# A nanobody against an archaeal DUF3368 domain-containing protein

The target, an archaeal DUF3368 domain-containing protein: MIVLDSSPLIYLGKSNALFIIRELYRKALIPPLVYKEVVEVGRRKGFEDAEAVKNEIGGLLIVQHPHEEG

The starting nanobody: QVQLVESGGGLVQAGGSLRLSCAASGYTDDDHAFGWFRQAPGKEREGVAAMFEGIGFTLYADSVKGRFTISRDKGKNTVYLQMDSLKPEDTATYYCAAFSQATRPGRYYQWGQGTQVTVSS

This is the structural model for those sequences.
């Protein structure tokens, strides 16, 4: 399972290429701060990549802290 | 449209190396993304590597990180997968795929015919 940073995530969203992550990895993790930067901030700015990324949350993209406690 | 032809597969001993090539034709721009996938008999197809040339970004499956390298030679319109430190678990048919980034597409998804890689112990 791969962890995605903001830049790759934004690029994949802009390019409608998030499905490639499903083909390569099935799922990917994104840290909560990356989610904030890409989805919440991006939606306020009207970026199309923000919507593409948001639509994949909970399925392809899992929001998870890098060091998670039970 | 885009046509993809894989080559470079074969039989190799564990610990050895192979370089797969994916010759691409029908491209009209430089902003394509490319991927390598593999499928062993009786198993689901899995992603191996992808590259997104516009931003110099590459992705690798955890099982191949540090051993495989995806690259492209624009002059030859060819995508490569360099496979080092090969293991019997890498035995599969390897496919390349291309995606257009220029037209908001996710919709242009082409597969090659595949090339067989067999790694013996």
């Amino acid at each position: 399972m791969i962890v995605l940073d903001s830049s790759p995530l934004i690029y994949l969203g802009k390019s409608n290429a998030l499905f490639i992550i499903r083909e390569l990895y099935r799922k990917a993790l994104i840290p909560p701060l990356v989610y904030k930067e890409v989805v919440e901030v991006g939606r306020r700015k009207g970026f199309e990549d923000a919507e593409a990324v948001k639509n994949e949350i909970g399925g392809l993209l899992i929001v998870q802290h890098p060091h998670e406690e039970g | 449209q885009v046509q993809l032809v894989e080559s470079g597969g074969g039989l190799v001993q564990a610990g050895g190396s192979l370089r797969l090539s994916c010759a691409a034709s029908g491209y009209t721009d430089d902003d394509h993304a490319f991927g390598w996938f593999r499928q062993a008999p009786g198993k689901e197809r899995e992603g191996v590597a992808a590259m997104f040339e516009g931003i110099g970004f590459t992705l690798y499956a955890d099982s191949v990180k540090g051993r495989f390298t995806i690259s492209r030679d624009k002059g030859k319109n060819t995508v490569y997968l360099q496979m080092d430190s090969l293991k019997p678990e890498d035995t599969a048919t390897y496919y390349c795929a291309a995606f257009s980034q220029a037209t908001r597409p996710g919709r242009y998804y082409q597969w090659g015919q595949g090339t067989q890689v067999t790694v013996s112990s």

The site is mostly helical, comprising target S7, P8, Y11, L12, K14, S15, A17, F19, I20, E23, L24, Y25 and E48, with I2, L4 and N16 in loops. Numbering is sequential along each chain, not by an antibody scheme.

Every structure and binding outcome here comes from computation rather than experiment. Each design is compared with the parent sequence, the best so far. The starting nanobody has no reliably modelled pose.

## G54R

G54R probably makes no difference to binding. It replaces a flexible CDR2 glycine with a long, positive side chain, but neither version settles on the target, so there are no contacts to interpret. The parent sequence stands.

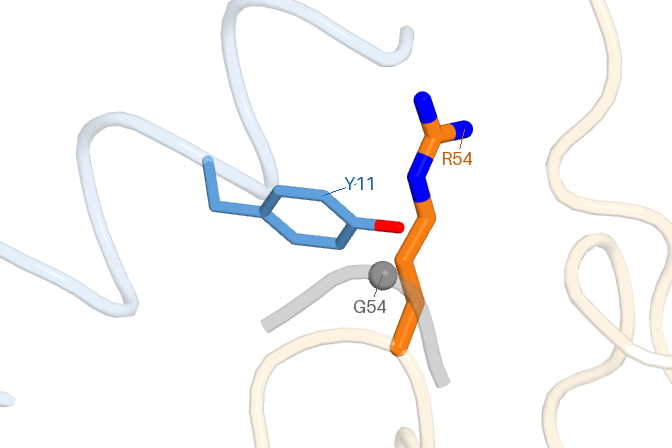
G54R near target Y11, with the old side chain in gray, the new one in orange and target residues in blue. Throughout, dashed lines are the polar contacts of just the one model drawn; the text follows the consensus of the predictions, so the two can differ.

## G54S

With G54S, predicted binding stays where it was. A small hydroxyl does no more than arginine to define a pose, and glycine is kept.

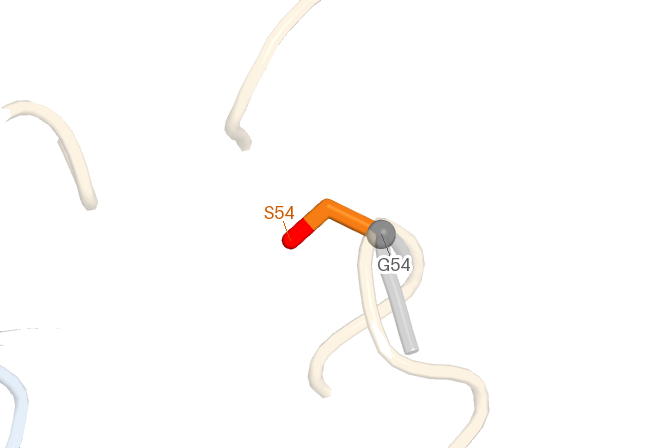
G54S, with the old binder laid onto the new pose and no target residue close enough to draw.

## F52R

F52R undermines the predicted interaction. This CDR2 mutation trades an aromatic ring for a charge, which would be costly to bury, but with both poses uncertain the cause is unclear. It is dropped.

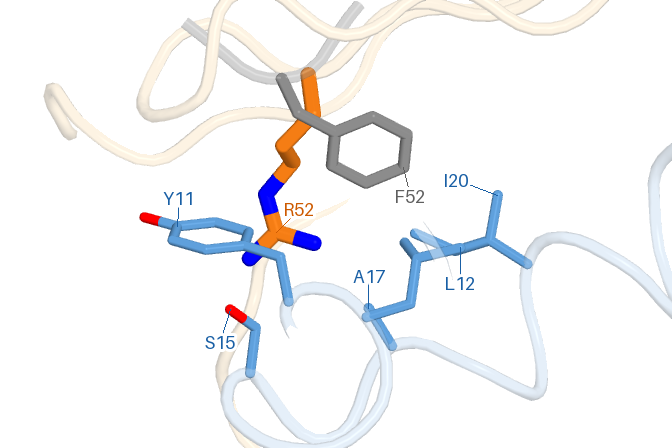
F52R with target Y11, L12, S15, A17 and I20.

## F52G, G106D and Y109S

For the F52G, G106D and Y109S variant, predicted binding improves greatly. A well-defined pose appears, with G52 just grazing target Y11, while D106 and S109 in CDR3 make no lasting target contact.

Removing the ring at 52 may let the target helix approach, which would fit the poor showing of the similarly large arginine. The CDR3 mutations could equally reshape their loop, so none can take the credit alone. All three enter the parent sequence.

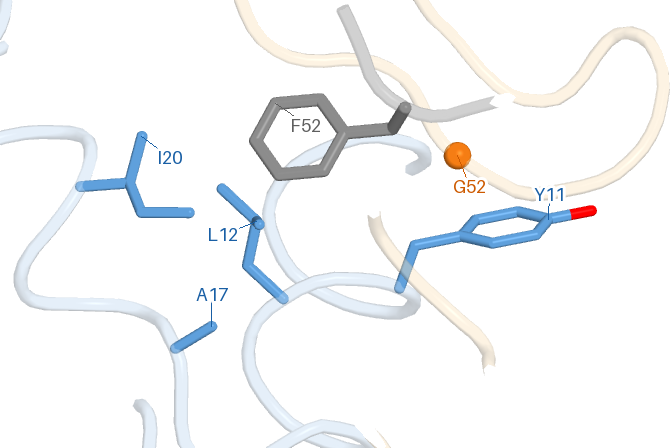
F52G with target Y11, L12, A17 and I20.

## F57V, L59Q and S100N

Under F57V, L59Q and S100N, expected affinity drops sharply. In the parent sequence, CDR2 lays F57 against target S7, P8, Y11 and L12, and L59 against L24 and Y25; S100 in CDR3 only brushes K14 and S15.

The variant has no dependable pose. Shrinking one hydrophobic contact and making another polar plausibly weakens the packing, though the three effects cannot be separated. None is kept.

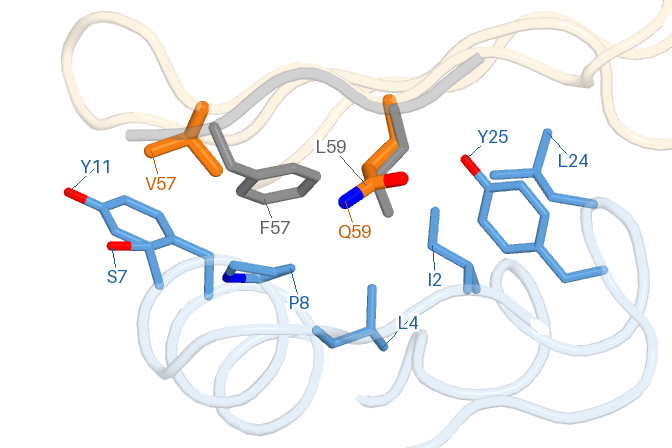
L59Q and F57V, laid onto the earlier design's pose, with target I2, L4, S7, P8, Y11, L24 and Y25.

## Y108E

In the model, Y108E makes the binder less sticky toward the target. The CDR3 tyrosine rests on target F19, whereas glutamate finds no steady partner, and binder H32 also loses its packing on K14. A carboxylate is presumably a poor substitute for a ring beside phenylalanine. Y108 stays.

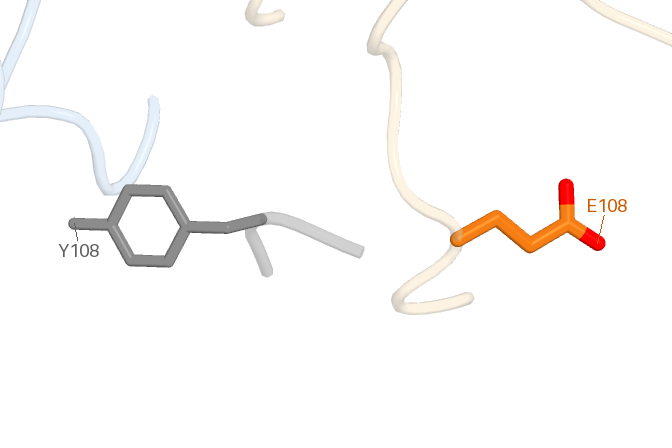
Y108E, with the old binder laid onto the new pose and no target residue near enough to show.

## F57L

F57L probably impairs binding severely. The pose becomes uncertain once the ring against target S7, P8, Y11 and L12 is gone. Leucine is still hydrophobic, so this patch seems to need the broad, flat face of phenylalanine, which is retained.

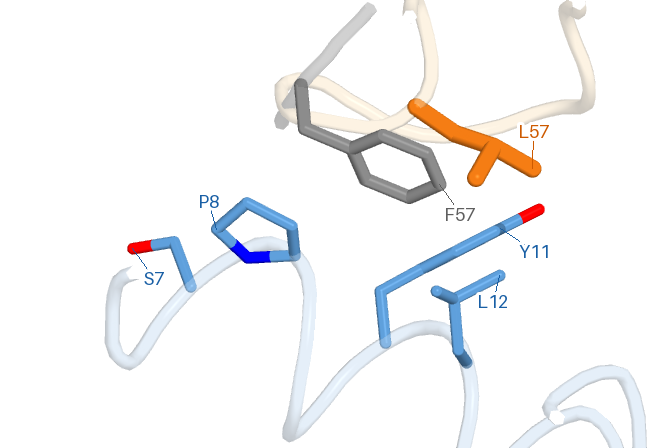
F57L with target S7, P8, Y11 and L12.

## A33V

When it comes to A33V, predicted binding gets better. The CDR1 alanine hardly reaches target L12 and S15, while valine packs against Y11 and L12, its extra methyl groups apparently filling a small gap.

Elsewhere, binder A102 gains a main-chain hydrogen bond with the backbone of target K14, although H32 stops packing on that lysine. V33 joins the parent sequence.

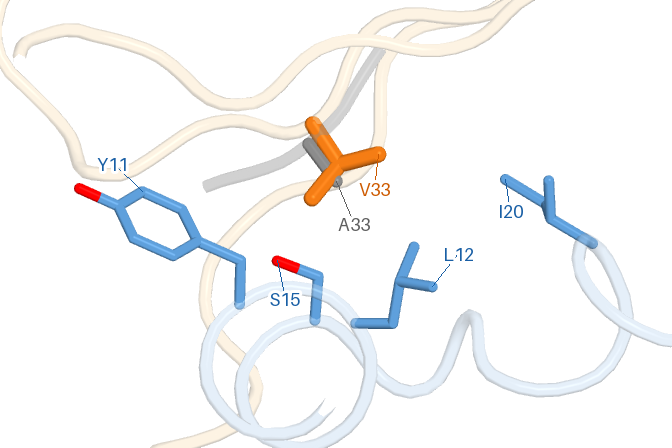
A33V with target Y11, L12, S15 and I20.

## E53L

E53L weakens the modelled interaction. The backbone of E53, in CDR2, hydrogen-bonds to target Y11; L53 makes no stable contact, and binder I55 now packs on Y11. Leucine has the same backbone atoms, so the lost bond suggests a shift in the loop. E53 remains.

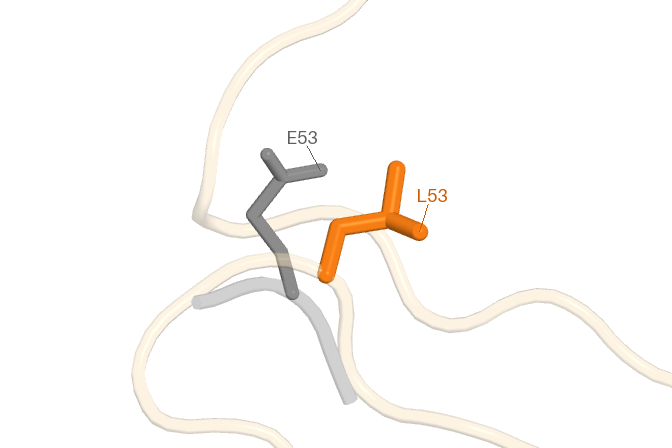
E53L, with no target residue close enough to draw.

## R107Y

For the R107Y variant, binding probably improves. The CDR3 arginine has no consistent partner, whereas tyrosine hydrogen-bonds to the backbone of target S15. The backbone of binder S100 also gains a bond to S15, while L59 picks up target P8 and framework W111 picks up F19.

The stiffer side chain may hold its hydroxyl in place and help seat the whole binder. Y107 is carried forward.

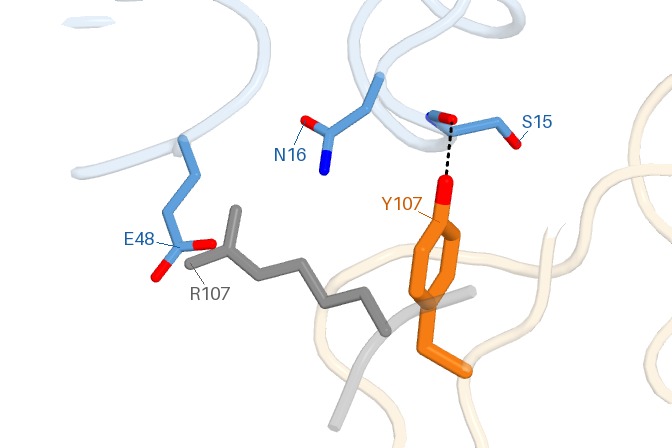
R107Y with target S15, N16 and E48.

## F99W

Under F99W, predicted affinity holds steady. Either CDR3 ring packs against target A17, F19 and I20, but with tryptophan, framework F37 and W111 lose contact with F19. The larger ring may simply take over space its neighbours were using. The parent sequence keeps F99.

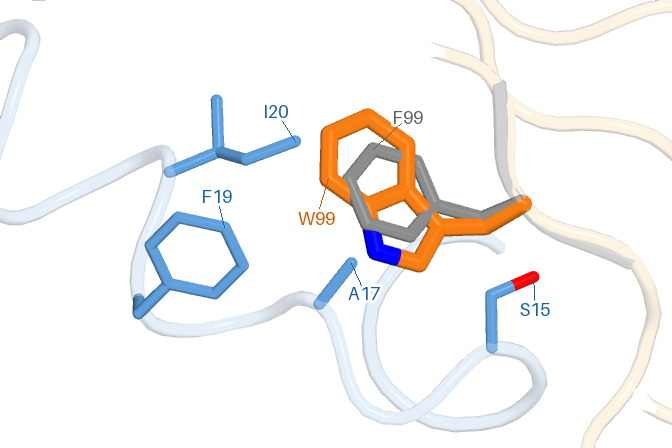
F99W with target S15, A17, F19 and I20.

## V33L

V33L is expected to loosen the binder's hold on the target. Valine now packs on target Y11, L12 and S15, and leucine keeps only L12. Binder F37 also loses F19, and F99 loses A17.

With alanine apparently too small and leucine too long, this looks like a snug space suited to a short, branched side chain. Valine stays.

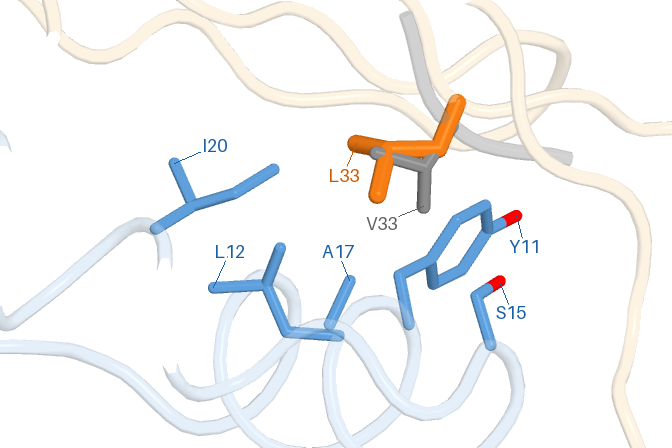
V33L with target Y11, L12, S15, A17 and I20.

## F57V

F57V probably does great harm to binding. The packing on target S7, P8, Y11 and L12 gives way to an undefined pose, even with V33 and Y107 present. Valine is smaller still than leucine and presumably cannot span the patch, so F57 is kept.

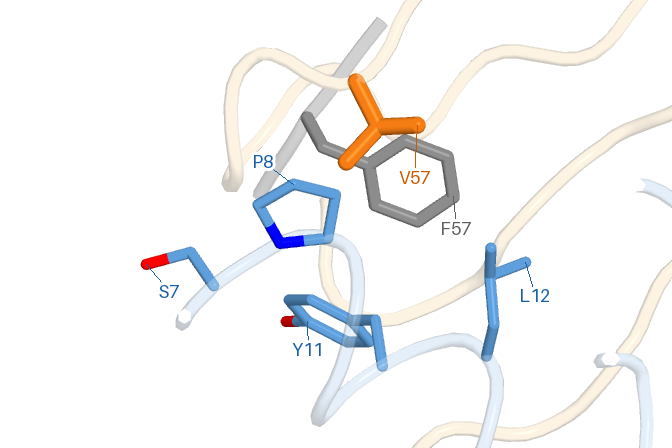
F57V with target S7, P8, Y11 and L12.

## H32Y

With H32Y, computed binding is essentially unchanged. The CDR1 histidine packs on target Y11; tyrosine keeps that contact and adds K14, while binder Y107 gains packing on S15. The contacts do not explain why these additions bring no benefit. The mutation is not adopted.

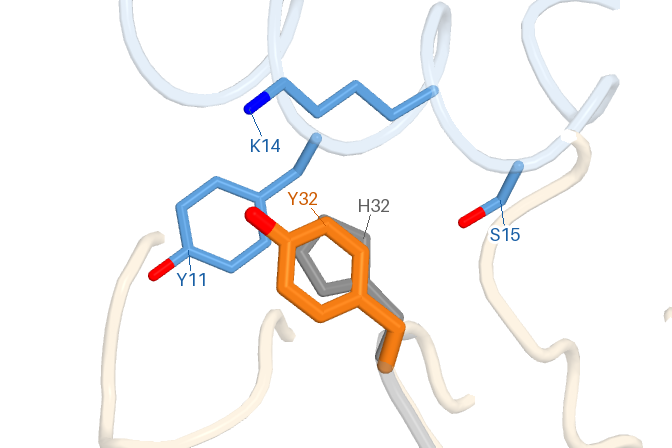
H32Y with target Y11, K14 and S15.

## G56D, L59V and S100L

Together, G56D, L59V and S100L badly undermine the predicted interaction. In the parent sequence, G56 in CDR2 skims target S7 and Y11, L59 packs on P8, L24 and Y25, and the S100 backbone bonds to S15.

The variant has no reliable pose. Aspartate could crowd the helix, valine could fall short of its partners, or leucine could distort CDR3; this design cannot distinguish them. All are discarded.

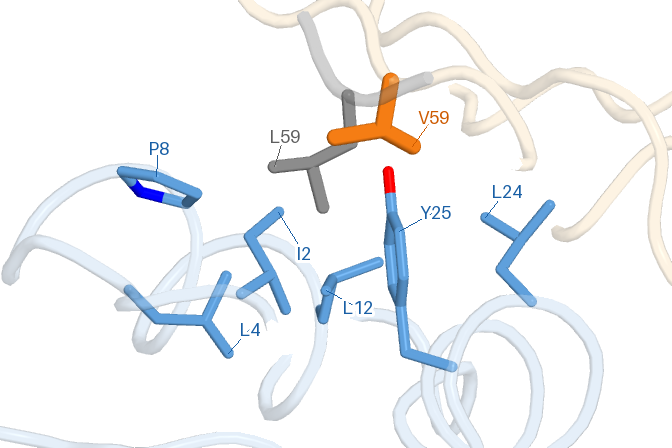
L59V with target I2, L4, P8, L12, L24 and Y25.

## F57L, S100L and T103P

For the F57L, S100L and T103P variant, binding probably deteriorates sharply. L57 keeps target P8 and L12 but loses S7 and Y11. In CDR3, L100 only grazes S15 where serine made a backbone bond, and P103 gives up threonine's packing on E48.

Binder I55 and Q101 gain contacts with Y11 and K14 respectively, but the E53 and Y107 hydrogen bonds disappear, as does L59's contact with P8. F57L was very damaging alone in an earlier parent sequence, so the other two mutations' share is uncertain. None is kept.

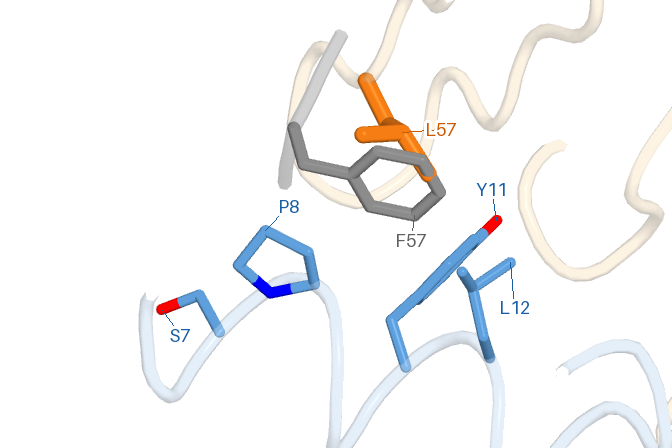
F57L in the triple mutant, with target S7, P8, Y11 and L12.

## The best design

The best design carries A33V, F52G, G106D, R107Y and Y109S. It has a confidently modelled interface and is predicted to bind far better than the start.

Its sequence: QVQLVESGGGLVQAGGSLRLSCAASGYTDDDHVFGWFRQAPGKEREGVAAMGEGIGFTLYADSVKGRFTISRDKGKNTVYLQMDSLKPEDTATYYCAAFSQATRPDYYSQWGQGTQVTVSS

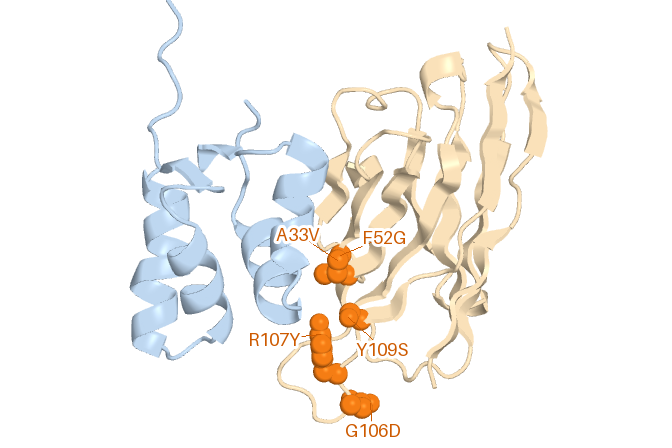
The final complex, with the target in pale blue, the binder in pale orange and side chains that differ from the start as orange spheres.

## What this target wants

The predictions favor close packing on the helix bearing target Y11 and L12. Binder 57 wants phenylalanine and 33 a compact valine, while 32 accepts histidine or tyrosine. L59 covers target P8, L24 and Y25, although it was only ever changed alongside other positions.

Around target A17, F19 and I20, the models favor aromatic side chains: phenylalanine or tryptophan at binder 99, supported by framework F37 and W111.

Polar contacts complete the modelled interface. Binder Y107 and the S100 backbone bond to target S15, and the backbones of E53, A102 and Y60 to Y11, K14 and Y25 respectively. Framework R45 forms a salt bridge with target E23, whose backbone pairs with G47, though neither binder residue was varied.

The predictions favor keeping G52, D106 and S109 as a set, and avoiding smaller aliphatic residues at 57, leucine at 33 or 53, arginine at 52 and glutamate at 108.